# Nanobody substitutions against ParE

The binding site on the plasmid stabilization protein ParE, from Pseudomonadota, mixes hydrophobic side chains with charged ones across helices and strands. A binder has to cover the nonpolar surface while leaving each charged group either a polar partner or access to water. The structures and binding effects described here may be plausible, but all are computed and none is measured.

Target sequence: MTETSWRIRLGAEAERDFLRILQYTAETFGPRQTAIYKATLMDALAELTQGPNVAGSRARDEILPGVRTLHLARRGRRGRHFIMYRAAEGKVVEVLRILHDAMDLARHIPPDIG

Starting nanobody (VHH): DVQLVESGGGLVQPGGSLRLSCAASGFTFSILAMGWFRQAPGKEREFIGAISYDGGSTYYAVSEKGRFTISRDNSKNTLYLQMNSLRPEDTAVYYCAALFTFDLRLRREIVDYWGQGTLVTVSS

Numbering is sequential along each chain and follows no antibody scheme. At the start, the binder's CDR1 hydrogen-bonds to target K38 through S30 and rests I31 against target F18, K38 and M42. Y53 in CDR2 and F100 and F102 in CDR3 also meet target M42. Each design is built on and compared with the baseline, the best design so far. Substitutions are always in the binder.

## T28L

Taken alone, the T28L design is predicted to bind ParE about as tightly as the baseline. In CDR1, threonine only grazes target L19, whereas leucine lies against both E15 and L19. The extra contact brings no evident advantage, and T28 stays.

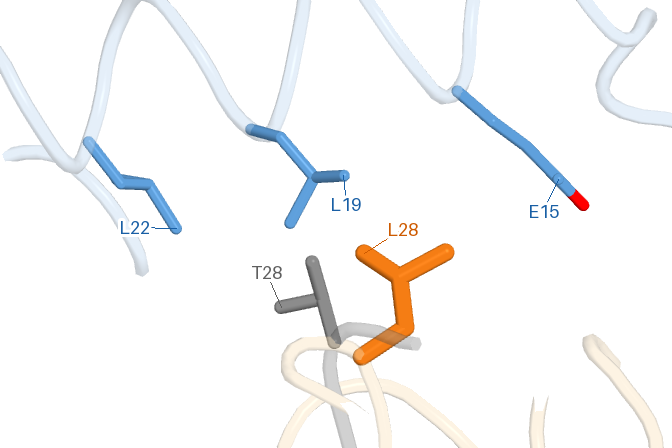
T28L beside target E15, L19 and L22, with the old side chain in gray, the new one in orange and target residues in blue. These views use one predicted model apiece and draw its polar contacts as dashes; the text follows the consensus of the predictions, so the two can differ.

## A33N

With A33N in place, predicted binding is far weaker than for the baseline. A33 in CDR1 has no lasting contact with the target, yet the asparagine design cannot be placed reliably on ParE. Contacts do not explain this; a larger, polar side chain may disturb the nanobody's own packing. A33 stays.

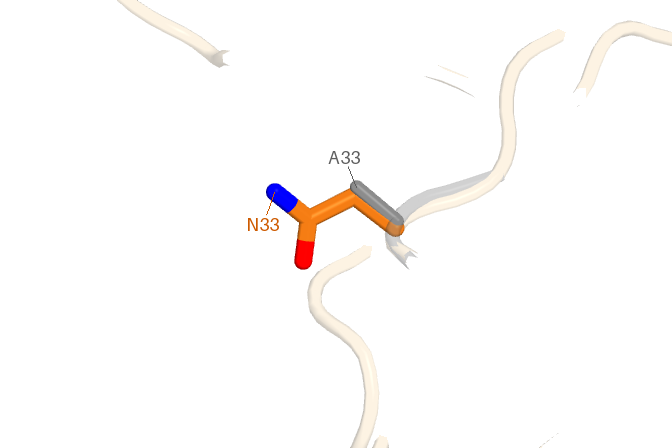
A33N laid onto the baseline's pose, with no target residue close enough to draw.

## T28D+L32V

T28D+L32V gives a large loss of predicted affinity. In the baseline, T28 brushes target L19 and L32 has no steady partner on ParE; with both CDR1 substitutions, the binding geometry becomes uncertain. Aspartate could be repelled by nearby target E15, or valine could reshape the loop, but the effects cannot be separated. Neither is kept.

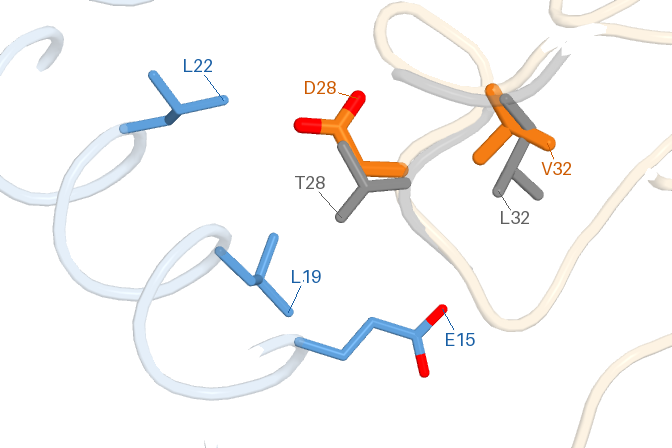
T28D+L32V laid onto the baseline's pose, near target E15, L19 and L22.

## F102V+Y113H

In silico, F102V+Y113H should lower affinity sharply. In CDR3, F102 covers a mostly nonpolar patch of target I8, M42, L45, A46 and T49, while Y113 just reaches target E15. The new design has no dependable placement. Valine is probably too short to span the patch, although histidine may share the blame. Both are dropped.

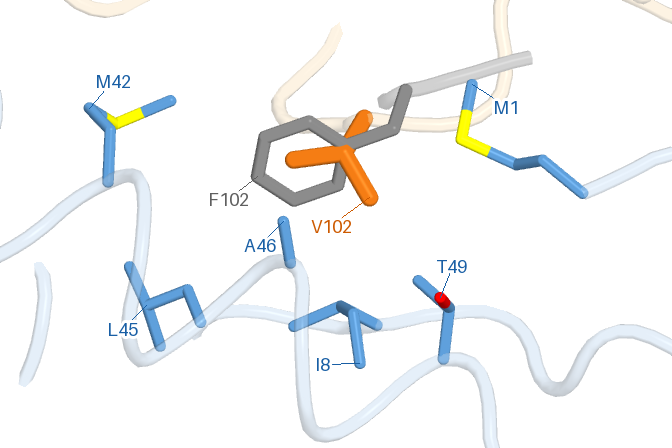
F102V with target M1, I8, M42, L45, A46 and T49.

## F100M

On its own, F100M is expected to make binding much less tight than the baseline's. The F100 ring in CDR3 bridges target strand residues I8 and L10 and helix residues M42 and L45. With methionine, no clear binding mode emerges. Since methionine is also hydrophobic, the ring's shape and rigidity seem to matter. F100 stays.

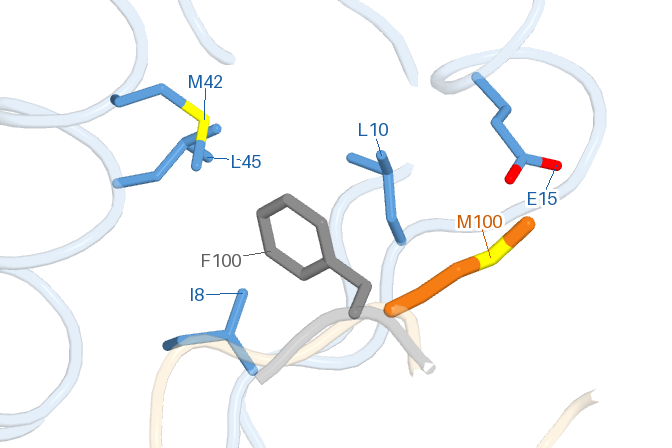
F100M laid onto the baseline's pose, among target I8, L10, E15, M42 and L45.

## F102Y

With F102Y in place, modelled binding is far weaker. Phenylalanine's fit against target I8, M42, L45, A46 and T49 gives way to an unresolved complex. Tyrosine adds only a hydroxyl, which suggests that the patch lacks either room or a hydrogen-bond partner for it. The baseline is unchanged.

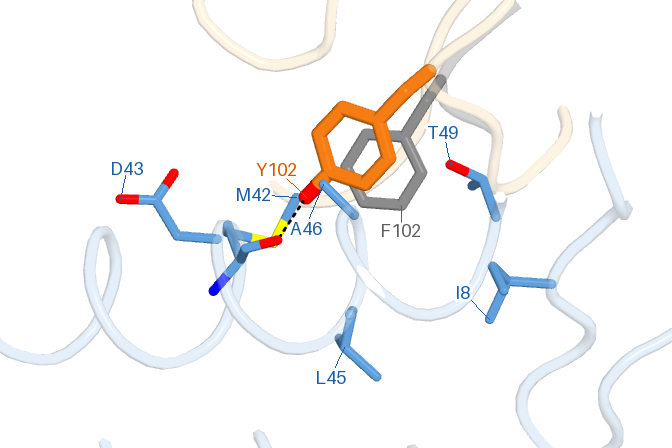
F102Y with target I8, M42, D43, L45, A46 and T49.

## Y53V+F102E

Y53V+F102E leads to a steep drop in predicted affinity. It removes the Y53 ring from target M42 and the F102 ring from the adjoining patch, and the design has no trustworthy position on ParE. Burying glutamate on nonpolar surface is probably costly, though the shorter valine may also contribute. Neither is retained.

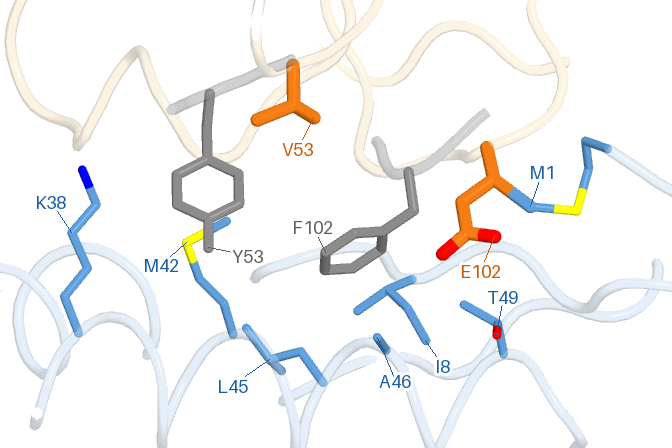
Y53V+F102E with target M1, I8, K38, M42, L45, A46 and T49.

## I110Y

By computation, I110Y should raise affinity for the target. I110 in CDR3 makes no persistent contact, but tyrosine reaches target strand residue R7. An aromatic ring can lie along arginine's flat guanidinium group or its aliphatic stem, which plausibly explains the gain. This design becomes the baseline.

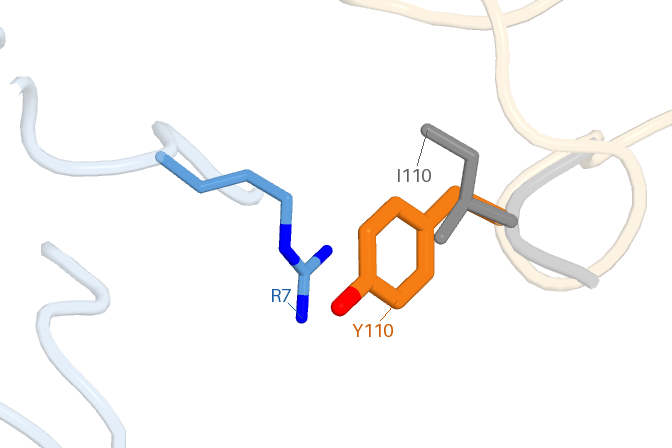
I110Y beside target R7.

## Y53W+L99E

Taken as a pair, Y53W+L99E is predicted to bind more tightly than the baseline. In that baseline Y53 touches target K38 and M42; tryptophan keeps both and adds A39, so the broader ring seems to cover the helix better. Position 99 in CDR3 has no steady target contact as leucine or glutamate, but an indirect effect remains possible. Both substitutions are carried forward.

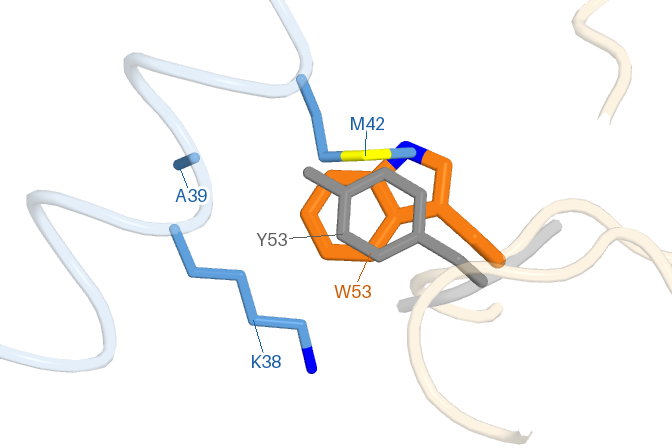
Y53W against target K38, A39 and M42.

## S30D+F102H

With S30D+F102H in place, binding is expected to be much weaker. S30 hydrogen-bonds to target K38 through backbone and side chain, and F102 occupies its nonpolar patch; the new design cannot be positioned with confidence. Aspartate might in principle pair with lysine, so the more polar ring at 102 is a likelier cause, but neither substitution is isolated. Both are discarded.

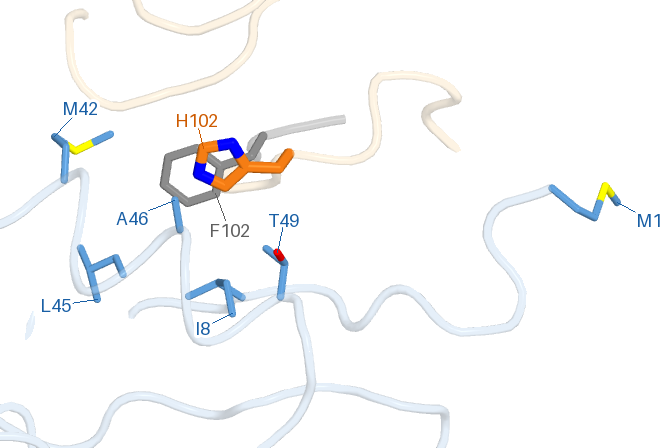
F102H with target M1, I8, M42, L45, A46 and T49.

## F102D

F102D brings a large predicted affinity loss. The ring that meets target I8, M42, L45, A46 and T49 becomes a short carboxylate, and no reliable complex results. Aspartate offers little nonpolar surface and is costly to strip of water, both likely handicaps here. F102 stays.

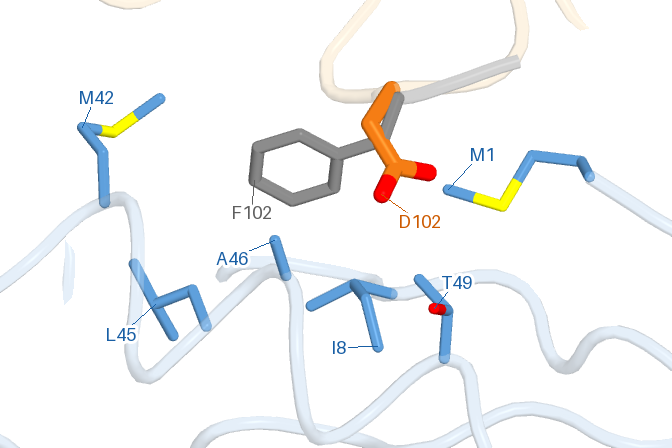
F102D laid onto the baseline's pose, with target M1, I8, M42, L45, A46 and T49.

## T28N

In silico, T28N should leave affinity about where it is. In the current baseline, T28 touches target E15 and hydrogen-bonds to it, while asparagine leans on target L19 instead. The exchange appears roughly even, and T28 is retained.

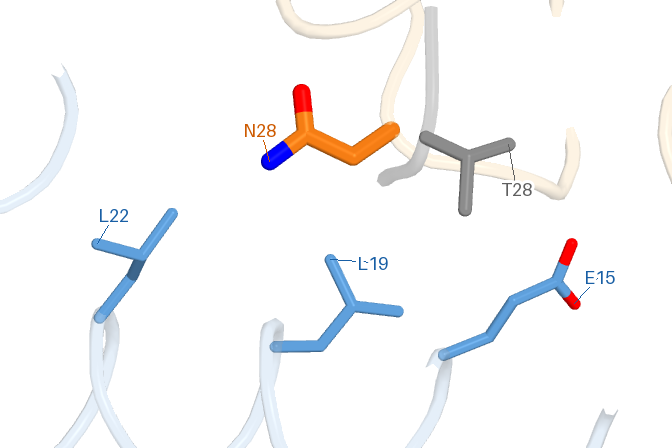
T28N near target E15, L19 and L22.

## T28L+L32Y

The T28L+L32Y design may well bind more tightly than the baseline, according to the prediction. Where T28 engages only target E15, L28 makes a backbone hydrogen bond to E15 and nestles against E15, F18 and L19. L32 has no steady contact, whereas Y32 lies against E15 and hydrogen-bonds to it, a natural pairing of hydroxyl and carboxylate. Elsewhere, binder F27 loses target L19, and binder F102 loses target I8 and T49.

The earlier neutral result for T28L points toward tyrosine or the combination as the cause, though it comes from a different baseline. Both substitutions are carried forward.

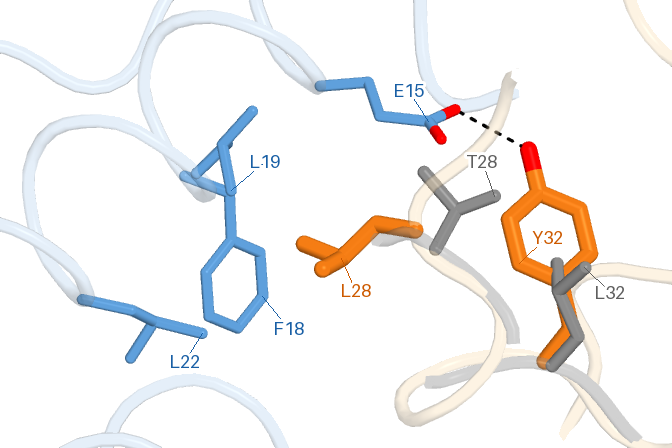
T28L+L32Y with target E15, F18, L19 and L22.

## Y32W+F102G

With Y32W+F102G in place, computed binding is far weaker. Tryptophan preserves tyrosine's hydrogen bond and contact with target E15, but glycine gives up F102's hold on target M42, L45 and A46. The uncovered patch is the more probable cause, perhaps along with a looser CDR3, although a cost from tryptophan is not excluded. Neither is kept.

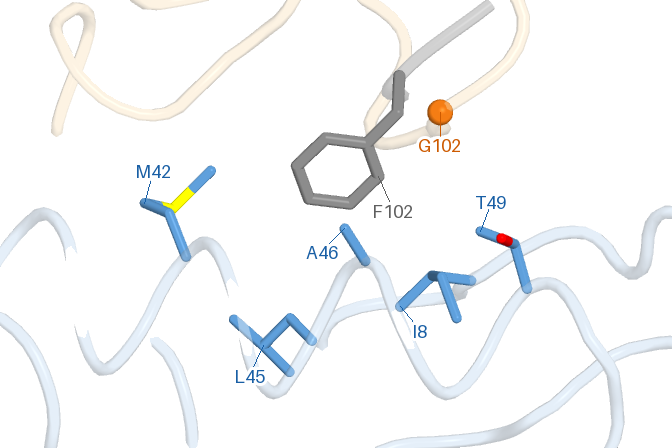
F102G with target I8, M42, L45, A46 and T49.

## W53M

W53M results in a large fall in predicted affinity. Tryptophan spans target K38, A39 and M42, while methionine reaches only M42. New contacts from binder F102 to target T49 and binder D103 to target M1 do not compensate. A thin, flexible chain seems unable to replace the broad ring on this helix, and W53 stays.

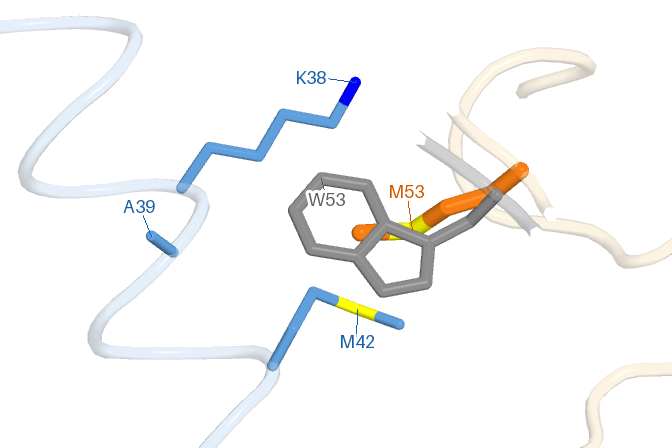
W53M beside target K38, A39 and M42.

## F102L+Y110V

As modelled, F102L+Y110V should lower affinity greatly. Leucine retains target A46 but loses F102's contacts with M42 and L45. Valine still touches target R7, as tyrosine does, and binder D103 picks up target M1. Reduced coverage at 102 is the visible deficit, though valine may also be a poorer partner for arginine. Both are dropped.

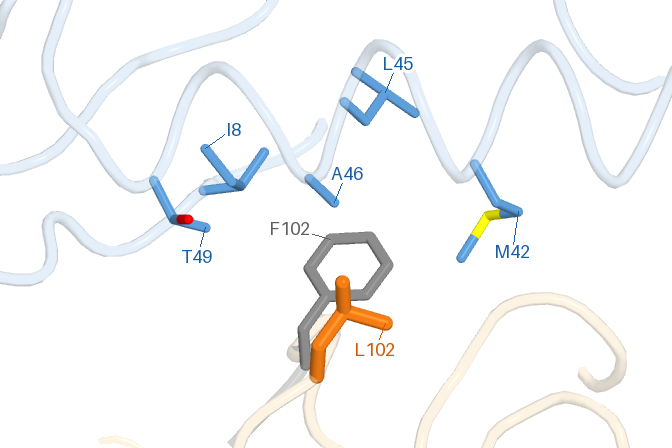
F102L with target I8, M42, L45, A46 and T49.

## L28A+W53R

Together, L28A+W53R is predicted to bind far less tightly than the baseline. Alanine keeps the backbone hydrogen bond to target E15 and the contacts with E15 and L19, but falls short of F18. Arginine keeps target M42 and loses K38 and A39, while binder F102 gains target T49. Either substitution could contribute, and neither is adopted.

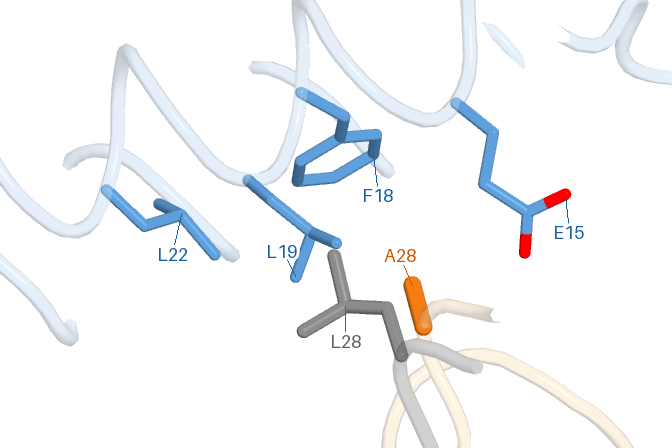
L28A near target E15, F18, L19 and L22.

## W53R

With only W53R in place, predicted binding is again far weaker than for the baseline. Contact shrinks from target K38, A39 and M42 to M42 alone, and binder F102 again gains target T49. Repulsion from K38 is possible, but neutral methionine also fares badly, so lost coverage is the simpler inference. W53R suffices for a large loss, which leaves the effect of L28A unknown. W53 stays.

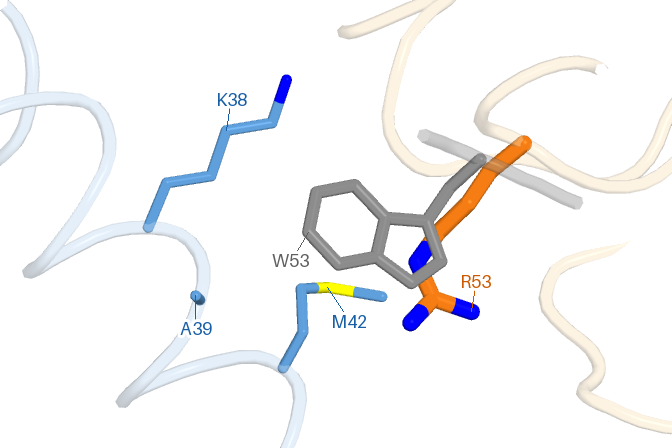
W53R beside target K38, A39 and M42.

## The final design and what ParE asks of a binder

The best design overall is T28L+L32Y+Y53W+L99E+I110Y. Its predicted binding is far better than that of the start, and its interface is modelled with confidence.

Final sequence: DVQLVESGGGLVQPGGSLRLSCAASGFLFSIYAMGWFRQAPGKEREFIGAISWDGGSTYYAVSEKGRFTISRDNSKNTLYLQMNSLRPEDTAVYYCAAEFTFDLRLRREYVDYWGQGTLVTVSS

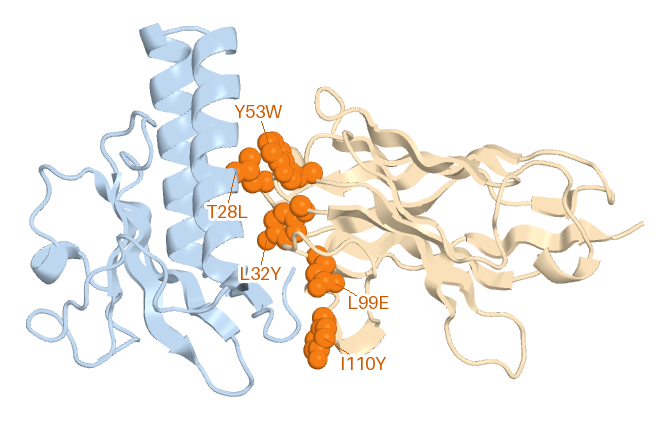
The whole final complex, with ParE in pale blue, the binder in pale orange and side chains that differ from the start as orange spheres.

The predictions favor a hydrophobic, largely aromatic core around target M42, formed by binder I31, W53, F100 and F102. Phenylalanine is the best residue tried at 100 and 102, and tryptophan gives the widest coverage at 53.

Around that core, they favor neutral partners for the target's charges: hydrogen-bonding side chains at binder 30 and 32 for target K38 and E15, and tyrosine at 110 against target R7. Position 28 is more tolerant, with leucine and asparagine each comparable to threonine, and the contribution of E99 is unresolved.

The predictions argue against a hydroxyl or negative charge at 102, methionine in place of the rings at 53 and 100, arginine at 53, and asparagine at 33. Smaller side chains or histidine at 102 also look unfavorable, although apart from aspartate they appear only alongside other substitutions.